# Shaping an antibody Fv against a DUF951 protein

The target is a small DUF951 domain-containing protein from Bacillota.

Target sequence: MKQEYTVGDIVETKKPHPCGSREWEITRTGADYKIKCQGCGRIVMLSYPDFIRRVKRITKKNGQA

The binder is an antibody Fv with a heavy chain (HC) and a light chain (LC), each numbered sequentially, without an antibody numbering scheme.

Starting design: VH: QVQLVQSGAEVKKPGSSVKVSCKASGGTLTSRGFSWVRQAPGQGLEWMGWIFSLNGNTNYAQKFQGRVIITADESSNTAYMELNSLKSEDTAVYYCAKAEFGDDGDDEWSDYFVFDIWGQGTMVTVSS VL: DIVLTQTPLSLPVSLGDQASISCRSSQSLLDSDGSNYLHWYLQKPGQSPKLLIYKVSNRASGVPDRFSGSGSGTDFTLKISRVEAEDLGVYFCSQDDENYKVTFGAGTKLELK

Predicted structure:
Amino acid sequence: MKQEYTVGDIVETKKPHPCGSREWEITRTGADYKIKCQGCGRIVMLSYPDFIRRVKRITKKNGQA
Amino acid sequence: QVQLVQSGAEVKKPGSSVKVSCKASGGTLTSRGFSWVRQAPGQGLEWMGWIFSLNGNTNYAQKFQGRVIITADESSNTAYMELNSLKSEDTAVYYCAKAEFGDDGDDEWSDYFVFDIWGQGTMVTVSS
Amino acid sequence: DIVLTQTPLSLPVSLGDQASISCRSSQSLLDSDGSNYLHWYLQKPGQSPKLLIYKVSNRASGVPDRFSGSGSGTDFTLKISRVEAEDLGVYFCSQDDENYKVTFGAGTKLELK
Repeated sequence: MKQEYTVGDIVETKKPHPCGSREWEITRTGADYKIKCQGCGRIVMLSYPDFIRRVKRITKKNGQA
Repeated sequence: QVQLVQSGAEVKKPGSSVKVSCKASGGTLTSRGFSWVRQAPGQGLEWMGWIFSLNGNTNYAQKFQGRVIITADESSNTAYMELNSLKSEDTAVYYCAKAEFGDDGDDEWSDYFVFDIWGQGTMVTVSS
Repeated sequence: DIVLTQTPLSLPVSLGDQASISCRSSQSLLDSDGSNYLHWYLQKPGQSPKLLIYKVSNRASGVPDRFSGSGSGTDFTLKISRVEAEDLGVYFCSQDDENYKVTFGAGTKLELK
């Protein structure tokens, strides 16, 4: 099954942000993604292919406990 | 356009410490990574370490681990480099350097160490 | 630490010559994102370093097209198609790795014969 990414999901990336965090909240999806670093709050914009290349896994789905 | 302005030249005795400042102004001032690079007279460039000013995370070159302390004050957009237990071989020009960030805080991934903005340098002389 | 070895250490030229400077790394610079994080700087006497090329082949703003960079993995080259007087100085390669550590090459001095 294809992994579906939605706004509010928390993902772990293969490479950390320079602040040291590997966790990001997805804040926009589509042709371009925006992800917000959970360690420092910086927002990075990536094309969808670049996002897919960097994401390791979803660590928390939006709407789940 | 971001500019980096460093504190003035210093003369220090062996065994003492120095703290150099680097103030960023102009352009987009949110979220900053500052690197410190030094150059001994007639020699090449040597990266000392880096701080991500927003959360204070640091990363030091192994050579300087335990002697260097890099700090930042996000409210004033100023980074500091303190080098302890100075020796004569620490005589050098000390530069701060950074990549320029875009407007609204959006970043391009992994561009933080493309140093297109450099301070003017601070000469630190260590002599007895 | 990743070691960058520049050759030659001194490169005497005449104005108008083509110049080529090599930077070889002790291990591959190919990052997990598919990029090589290898950059070039020029430093003139009494000045701060100035970015020329980032990520192998991208010219920084205001850098003339006579400067070009190439390479991949461990072997990288900076070329100047026609050397001008303003190009004289010391050229440094630099890299940043996946642990966000930076190293510089020892420099190549481009100088008149």

The site on the target includes a loop from Lys14 to Gly20, with Cys40 on another loop. Strands contribute Thr13, Trp24, Ile35 and Arg42 through Met45, and a helix supplies Arg53 and Arg54. All structures here are computer predictions, and every outcome is calculated from the modelled interface rather than measured.

## The antibody's binding loops

The starting design has no reliable pose on the target, so its contacts are unknown. Would changing HC serine 31 to isoleucine, in CDR-H1, disrupt binding? No, predicted binding looks undisturbed. The pose remains uncertain with the larger, nonpolar side chain, and the starting design is kept.

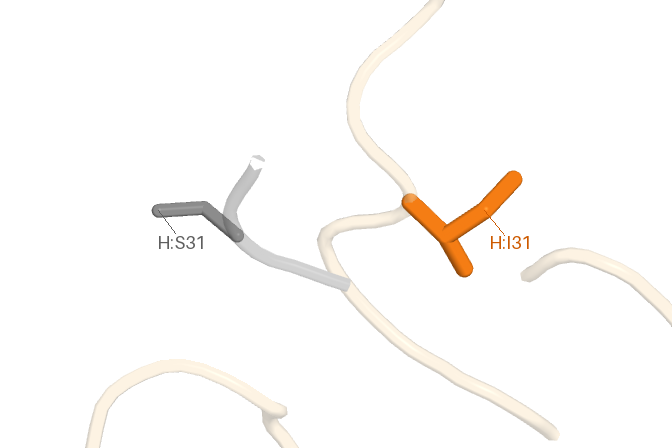
HC serine 31 to isoleucine, with no target residue near enough to draw; close-ups show old side chains in gray, new ones in orange and target residues in blue. Here and below, any dashes link polar atoms that lie close in one sampled model; the text follows the consensus of the predictions, so the two can differ.

Suppose HC phenylalanine 52 to leucine is introduced in CDR-H2. What happens to binding? Probably little, according to the prediction. Leucine stays hydrophobic while giving up the ring, but neither version docks convincingly, so Phe52 stays.

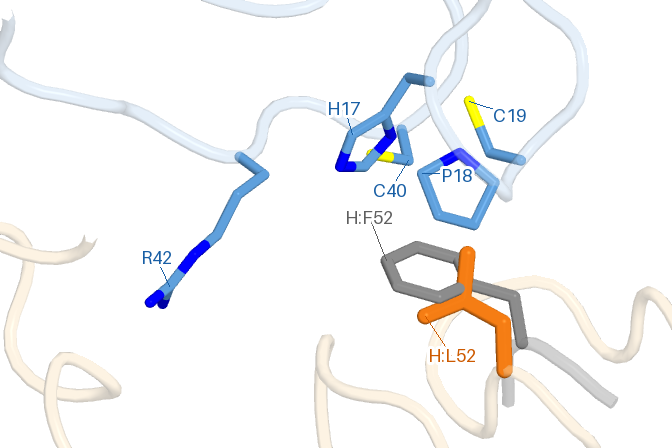
HC phenylalanine 52 to leucine, with target His17, Pro18, Cys19, Cys40 and Arg42.

Are HC asparagine 55 to serine, HC aspartate 106 to glycine and LC tyrosine 100 to threonine together an upgrade over the best design so far? No, they are a predicted downgrade. The design sheds an amide in CDR-H2, a charge in CDR-H3 and a ring in CDR-L3. Its pose is still unresolved, and no one substitution can be blamed.

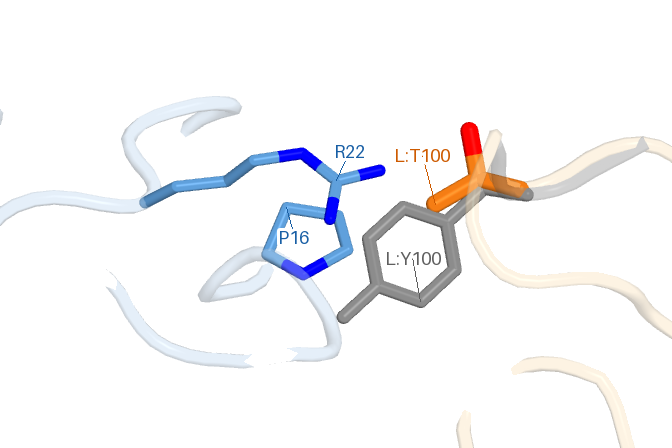
LC tyrosine 100 to threonine, with target Pro16 and Arg22.

Does HC asparagine 57 to leucine, in CDR-H2, favour or disfavour binding? It disfavours binding in the model. Leucine is similar in size but its side chain cannot hydrogen bond. That may be the cost, though there are no trustworthy contacts to confirm it.

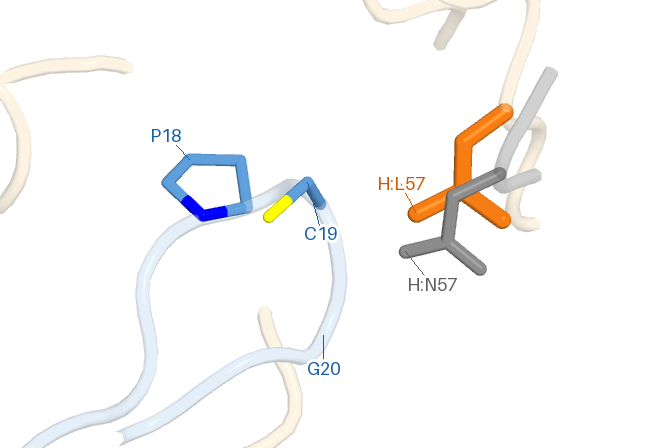
HC asparagine 57 to leucine, with target Pro18, Cys19 and Gly20.

How does LC tyrosine 100 to leucine affect recognition of the target? Predicted recognition looks essentially the same, and Tyr100 is retained. With both poses uncertain, this says little about whether the ring matters in a well-seated binder.

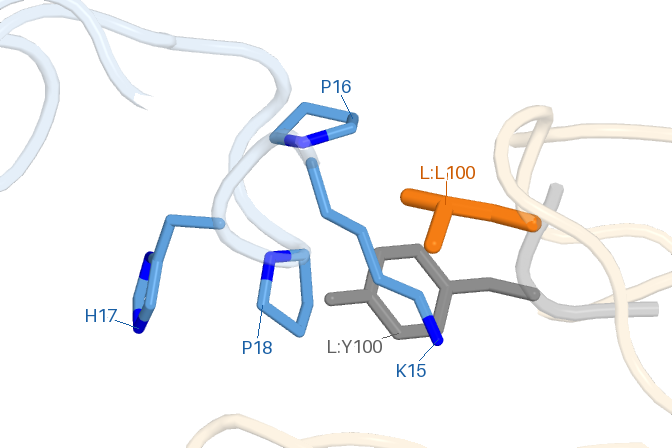
LC tyrosine 100 to leucine, with target Lys15, Pro16, His17 and Pro18.

Is the combination of HC threonine 30 to serine, leucine 54 to phenylalanine and glycine 105 to alanine neutral for binding? No, it is computed to be detrimental. All three HC loops change at once and no dependable pose emerges, so the cause cannot be traced. The starting design remains the best design so far.

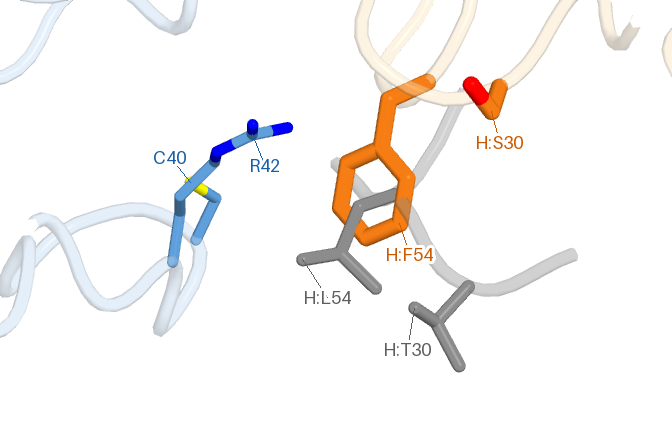
HC leucine 54 to phenylalanine and threonine 30 to serine, with target Cys40 and Arg42.

Would HC leucine 54 to isoleucine, in CDR-H2, disrupt binding? No, it enhances predicted binding, and this becomes the best design so far. The Fv now takes a credible pose, with Ile54 resting against target Cys40 and Arg42. Isoleucine branches closer to the backbone than leucine, which may steady the loop or fit better against the hydrocarbon part of the arginine.

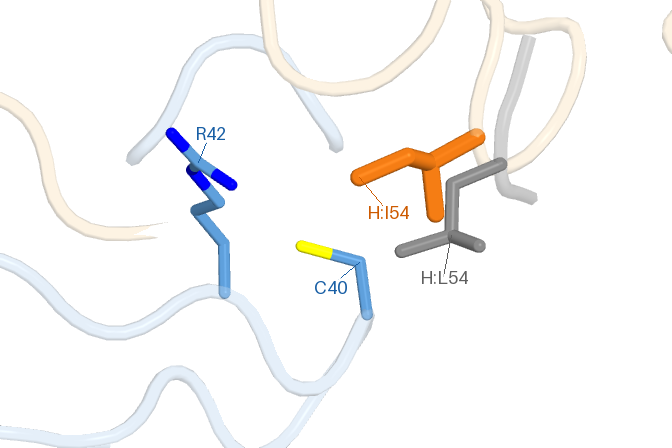
HC leucine 54 to isoleucine, with target Cys40 and Arg42.

## The target's strands and basic side chains

HC Asp107 in CDR-H3 forms a salt bridge with target Arg42, and its backbone hydrogen bonds to the backbones of target Ile43 and Met45. Suppose aspartate 107 to histidine is introduced. What happens to binding? It is expected to weaken. The pose becomes unreliable, plausibly because a bulkier, mostly neutral ring cannot replace the carboxylate opposite arginine.

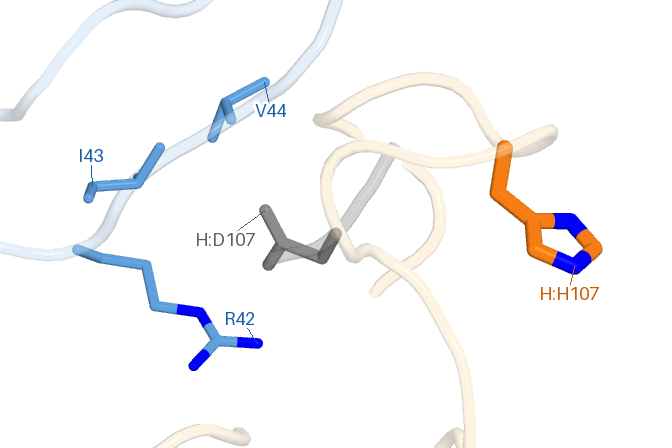
HC aspartate 107 to histidine, laid onto the earlier design's pose, with target Arg42, Ile43 and Val44.

HC Trp109, also in CDR-H3, lies against target Thr13, Lys15, Trp24, Val44 and Arg54. Is tryptophan 109 to phenylalanine an upgrade? No, the model makes it a downgrade, with no clear placement on the target. Being aromatic seems insufficient here: a single ring probably cannot span the surface that tryptophan's two fused rings cover.

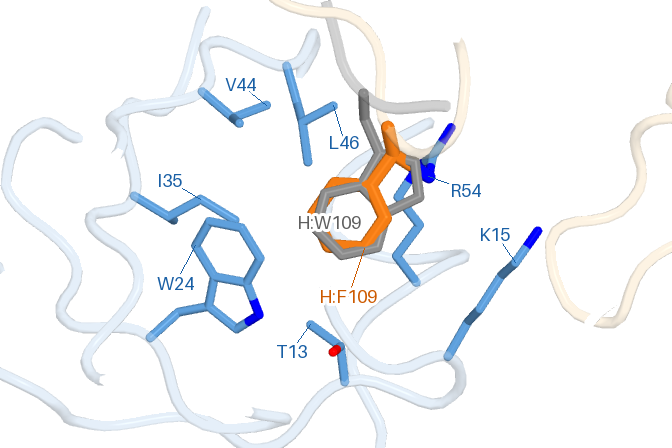
HC tryptophan 109 to phenylalanine, with target residues including Thr13, Lys15, Trp24, Val44 and Arg54.

LC Tyr37 in CDR-L1 only grazes target Lys15 and Arg54. Does tyrosine 37 to phenylalanine favour or disfavour binding? It disfavours predicted binding, and the pose is no longer dependable. Only a hydroxyl is removed. A polar group may suit these charged surroundings, but such faint contacts do not explain the loss.

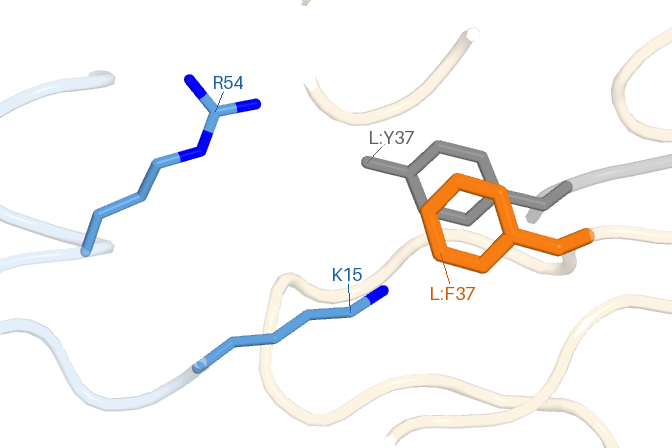
LC tyrosine 37 to phenylalanine, with target Lys15 and Arg54.

HC Ser31 touches target Arg42, while HC Asn57 hydrogen bonds to the backbone of target Pro18 and leans on Cys19. LC Asp33 packs and forms a salt bridge with target Arg54, and its backbone hydrogen bonds to Arg53. How do HC serine 31 to asparagine, HC asparagine 57 to arginine and LC aspartate 33 to phenylalanine together affect recognition? Modelled recognition suffers, and the pose turns uncertain. Removing an acid and adding an arginine could both be unfavourable at this basic site, but their effects cannot be separated.

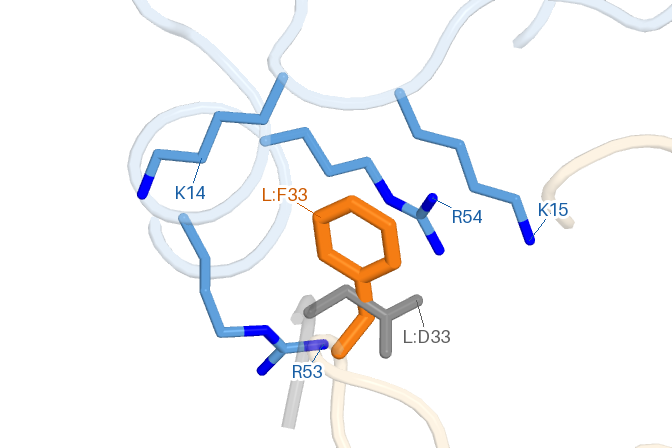
LC aspartate 33 to phenylalanine, with target Lys14, Lys15, Arg53 and Arg54.

LC Asp97 in CDR-L3 makes only marginal contact with target Lys15. Is aspartate 97 to glutamine a neutral change? No, it is predicted to be detrimental, leaving no reliable pose. The direct contact is too slight to account for this. The charge may attract the lysine from a distance, or the aspartate may help shape its own loop.

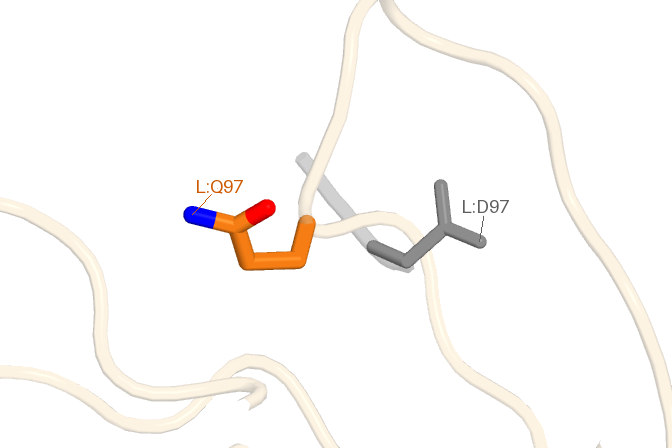
LC aspartate 97 to glutamine, with no target residue near enough to draw.

Would HC aspartate 107 to threonine, at the position paired with target Arg42, disrupt binding? Yes, computed binding is disrupted and the pose is again in doubt. Compact threonine fares poorly, as bulky histidine does, which points to the missing negative charge more than to size.

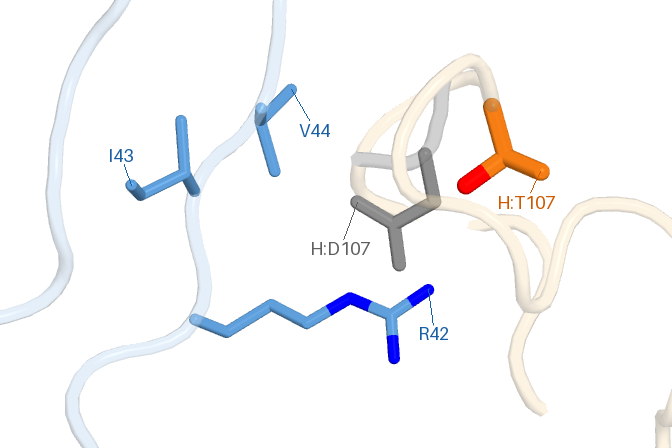
HC aspartate 107 to threonine, with target Arg42, Ile43 and Val44.

Suppose LC aspartate 33 to glutamine is introduced alone, at the position that contacts target Arg53 and Arg54. What happens to binding? It is predicted to weaken, with no convincing pose. Glutamine can hydrogen bond, but it is longer and uncharged. Both replacements tried here remove the acid, so attraction to the arginines probably matters. The design carrying only HC Ile54 remains the best design so far.

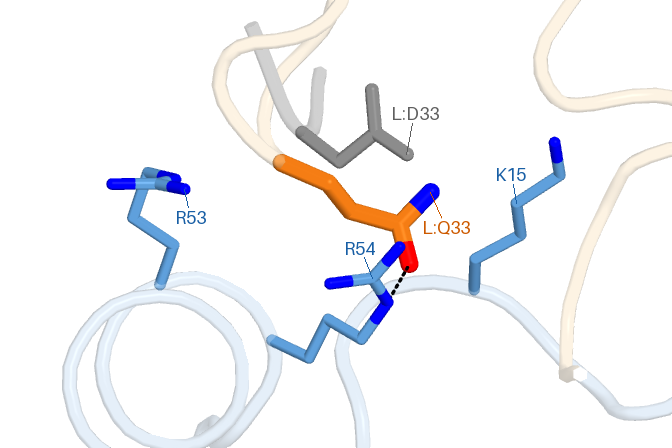
LC aspartate 33 to glutamine, with target Lys15, Arg53 and Arg54.

## Around the target's Lys15–Cys19 loop

HC Gly33 in CDR-H1 has no consistent contact with the target. Is glycine 33 to valine an upgrade? Yes, it is a predicted upgrade and joins Ile54 in the best design so far. Val33 packs against target Pro18, probably filling space beside the nonpolar proline ring that glycine leaves empty.

Other contacts shift too. HC Phe52 reaches target Cys40 as HC Ile54 leaves it, and HC Phe113 loses touch with Pro18. HC Glu108 gains a salt bridge to target Arg54, while HC Asp106 loses one to Lys34.

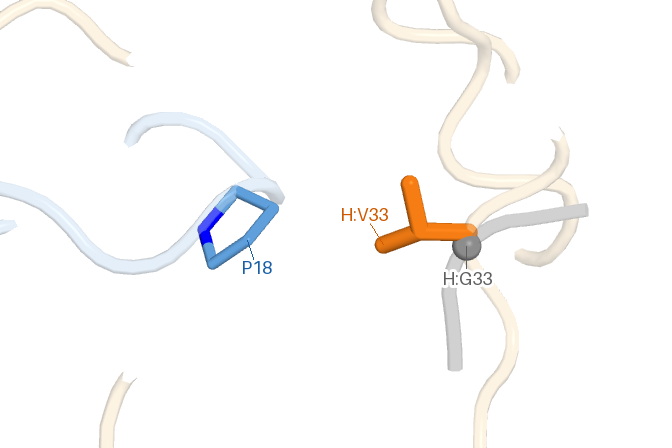
HC glycine 33 to valine, with target Pro18.

HC Asn55 in CDR-H2 sits against target Cys19 and hydrogen bonds to its backbone. Does asparagine 55 to phenylalanine favour or disfavour binding? It strongly disfavours binding in the prediction, and no trustworthy pose remains. Phenylalanine cannot supply that hydrogen bond, and its ring may crowd the target loop. The earlier design with serine here also lacks the amide and fares worse, although it carries other substitutions.

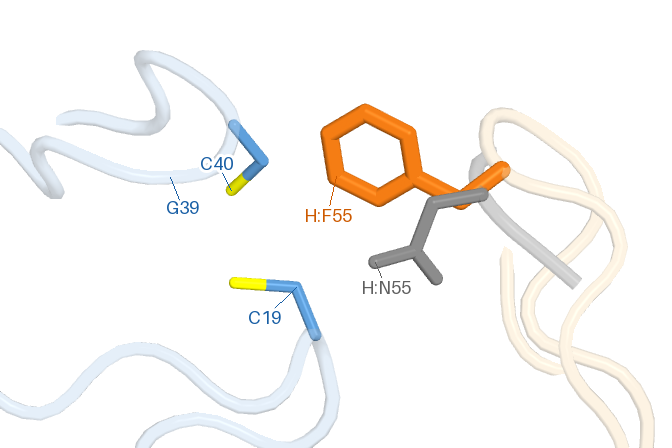
HC asparagine 55 to phenylalanine, with target Cys19, Gly39 and Cys40.

LC Ser35 has no stable target contact, LC Tyr37 just brushes target Arg54, and LC Glu98 just brushes Lys15. How do LC serine 35 to isoleucine, tyrosine 37 to asparagine and glutamate 98 to aspartate together affect recognition? Predicted recognition improves greatly, and all three are carried forward. Ile35 packs on target Arg53, Asp98 packs on Lys15, and Asn37 lightly touches Lys15. Isoleucine may cover the arginine's hydrocarbon stem, while the shorter acid may fit the lysine better. Asparagine keeps position 37 polar, unlike the earlier phenylalanine. None is tested alone, so the gain belongs to the set.

Elsewhere, the salt bridge between HC Asp107 and target Arg42 is regained. LC Asp33 gains contact with Lys15 but loses its backbone hydrogen bond to Arg53. HC Glu108 gives up both its salt bridge to target Arg54 and a like-charge approach to Asp50.

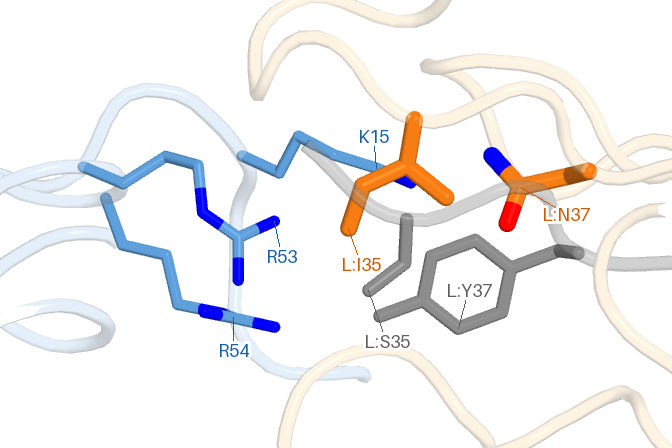
LC serine 35 to isoleucine and tyrosine 37 to asparagine, with target Lys15, Arg53 and Arg54.

## The whole interface

The best design overall carries HC Val33 and Ile54 with LC Ile35, Asn37 and Asp98. Its predicted binding is far better than that of the starting design, though confidence in the modelled interface is only moderate.

Final design: VH: QVQLVQSGAEVKKPGSSVKVSCKASGGTLTSRVFSWVRQAPGQGLEWMGWIFSINGNTNYAQKFQGRVIITADESSNTAYMELNSLKSEDTAVYYCAKAEFGDDGDDEWSDYFVFDIWGQGTMVTVSS VL: DIVLTQTPLSLPVSLGDQASISCRSSQSLLDSDGINNLHWYLQKPGQSPKLLIYKVSNRASGVPDRFSGSGSGTDFTLKISRVEAEDLGVYFCSQDDDNYKVTFGAGTKLELK

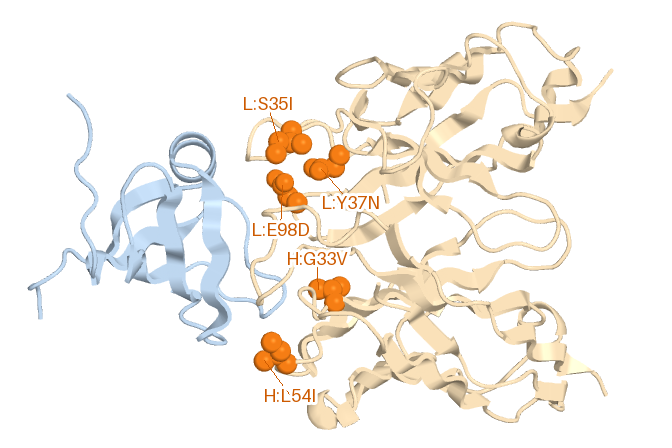
The final complex, with the target in pale blue, the binder in pale orange and side chains that differ from the start as orange spheres.

The predictions favour nonpolar packing around the target's Pro18 loop, supplied by HC Val33, Trp50 and Phe52. Small amides at HC Asn55 and Asn57 bond to that loop's backbone, while HC Tyr112 hydrogen bonds to target His17 and LC Tyr100 to the backbone of Pro16. The broad patch around target Trp24 and Val44 appears to need the full tryptophan at HC 109.

For the target's basic residues, the predictions favour both acids and branched hydrophobic side chains. HC Asp107 pairs with Arg42 and LC Asp31 with Lys15, while LC Asp33 and Asp98 lie against the basic patch. HC Ile54 packs on Arg42, and LC Ile35 on Arg53. Two like-charge approaches remain untested: HC Arg32 near target Arg42, and LC Lys55 near target Arg54.

The predictions argue against neutralising HC Asp107, LC Asp33 or LC Asp97, shrinking HC Trp109, or placing phenylalanine at LC 37. They also disfavour hydrophobic replacements for the two CDR-H2 asparagines, above all a bulky ring at HC 55.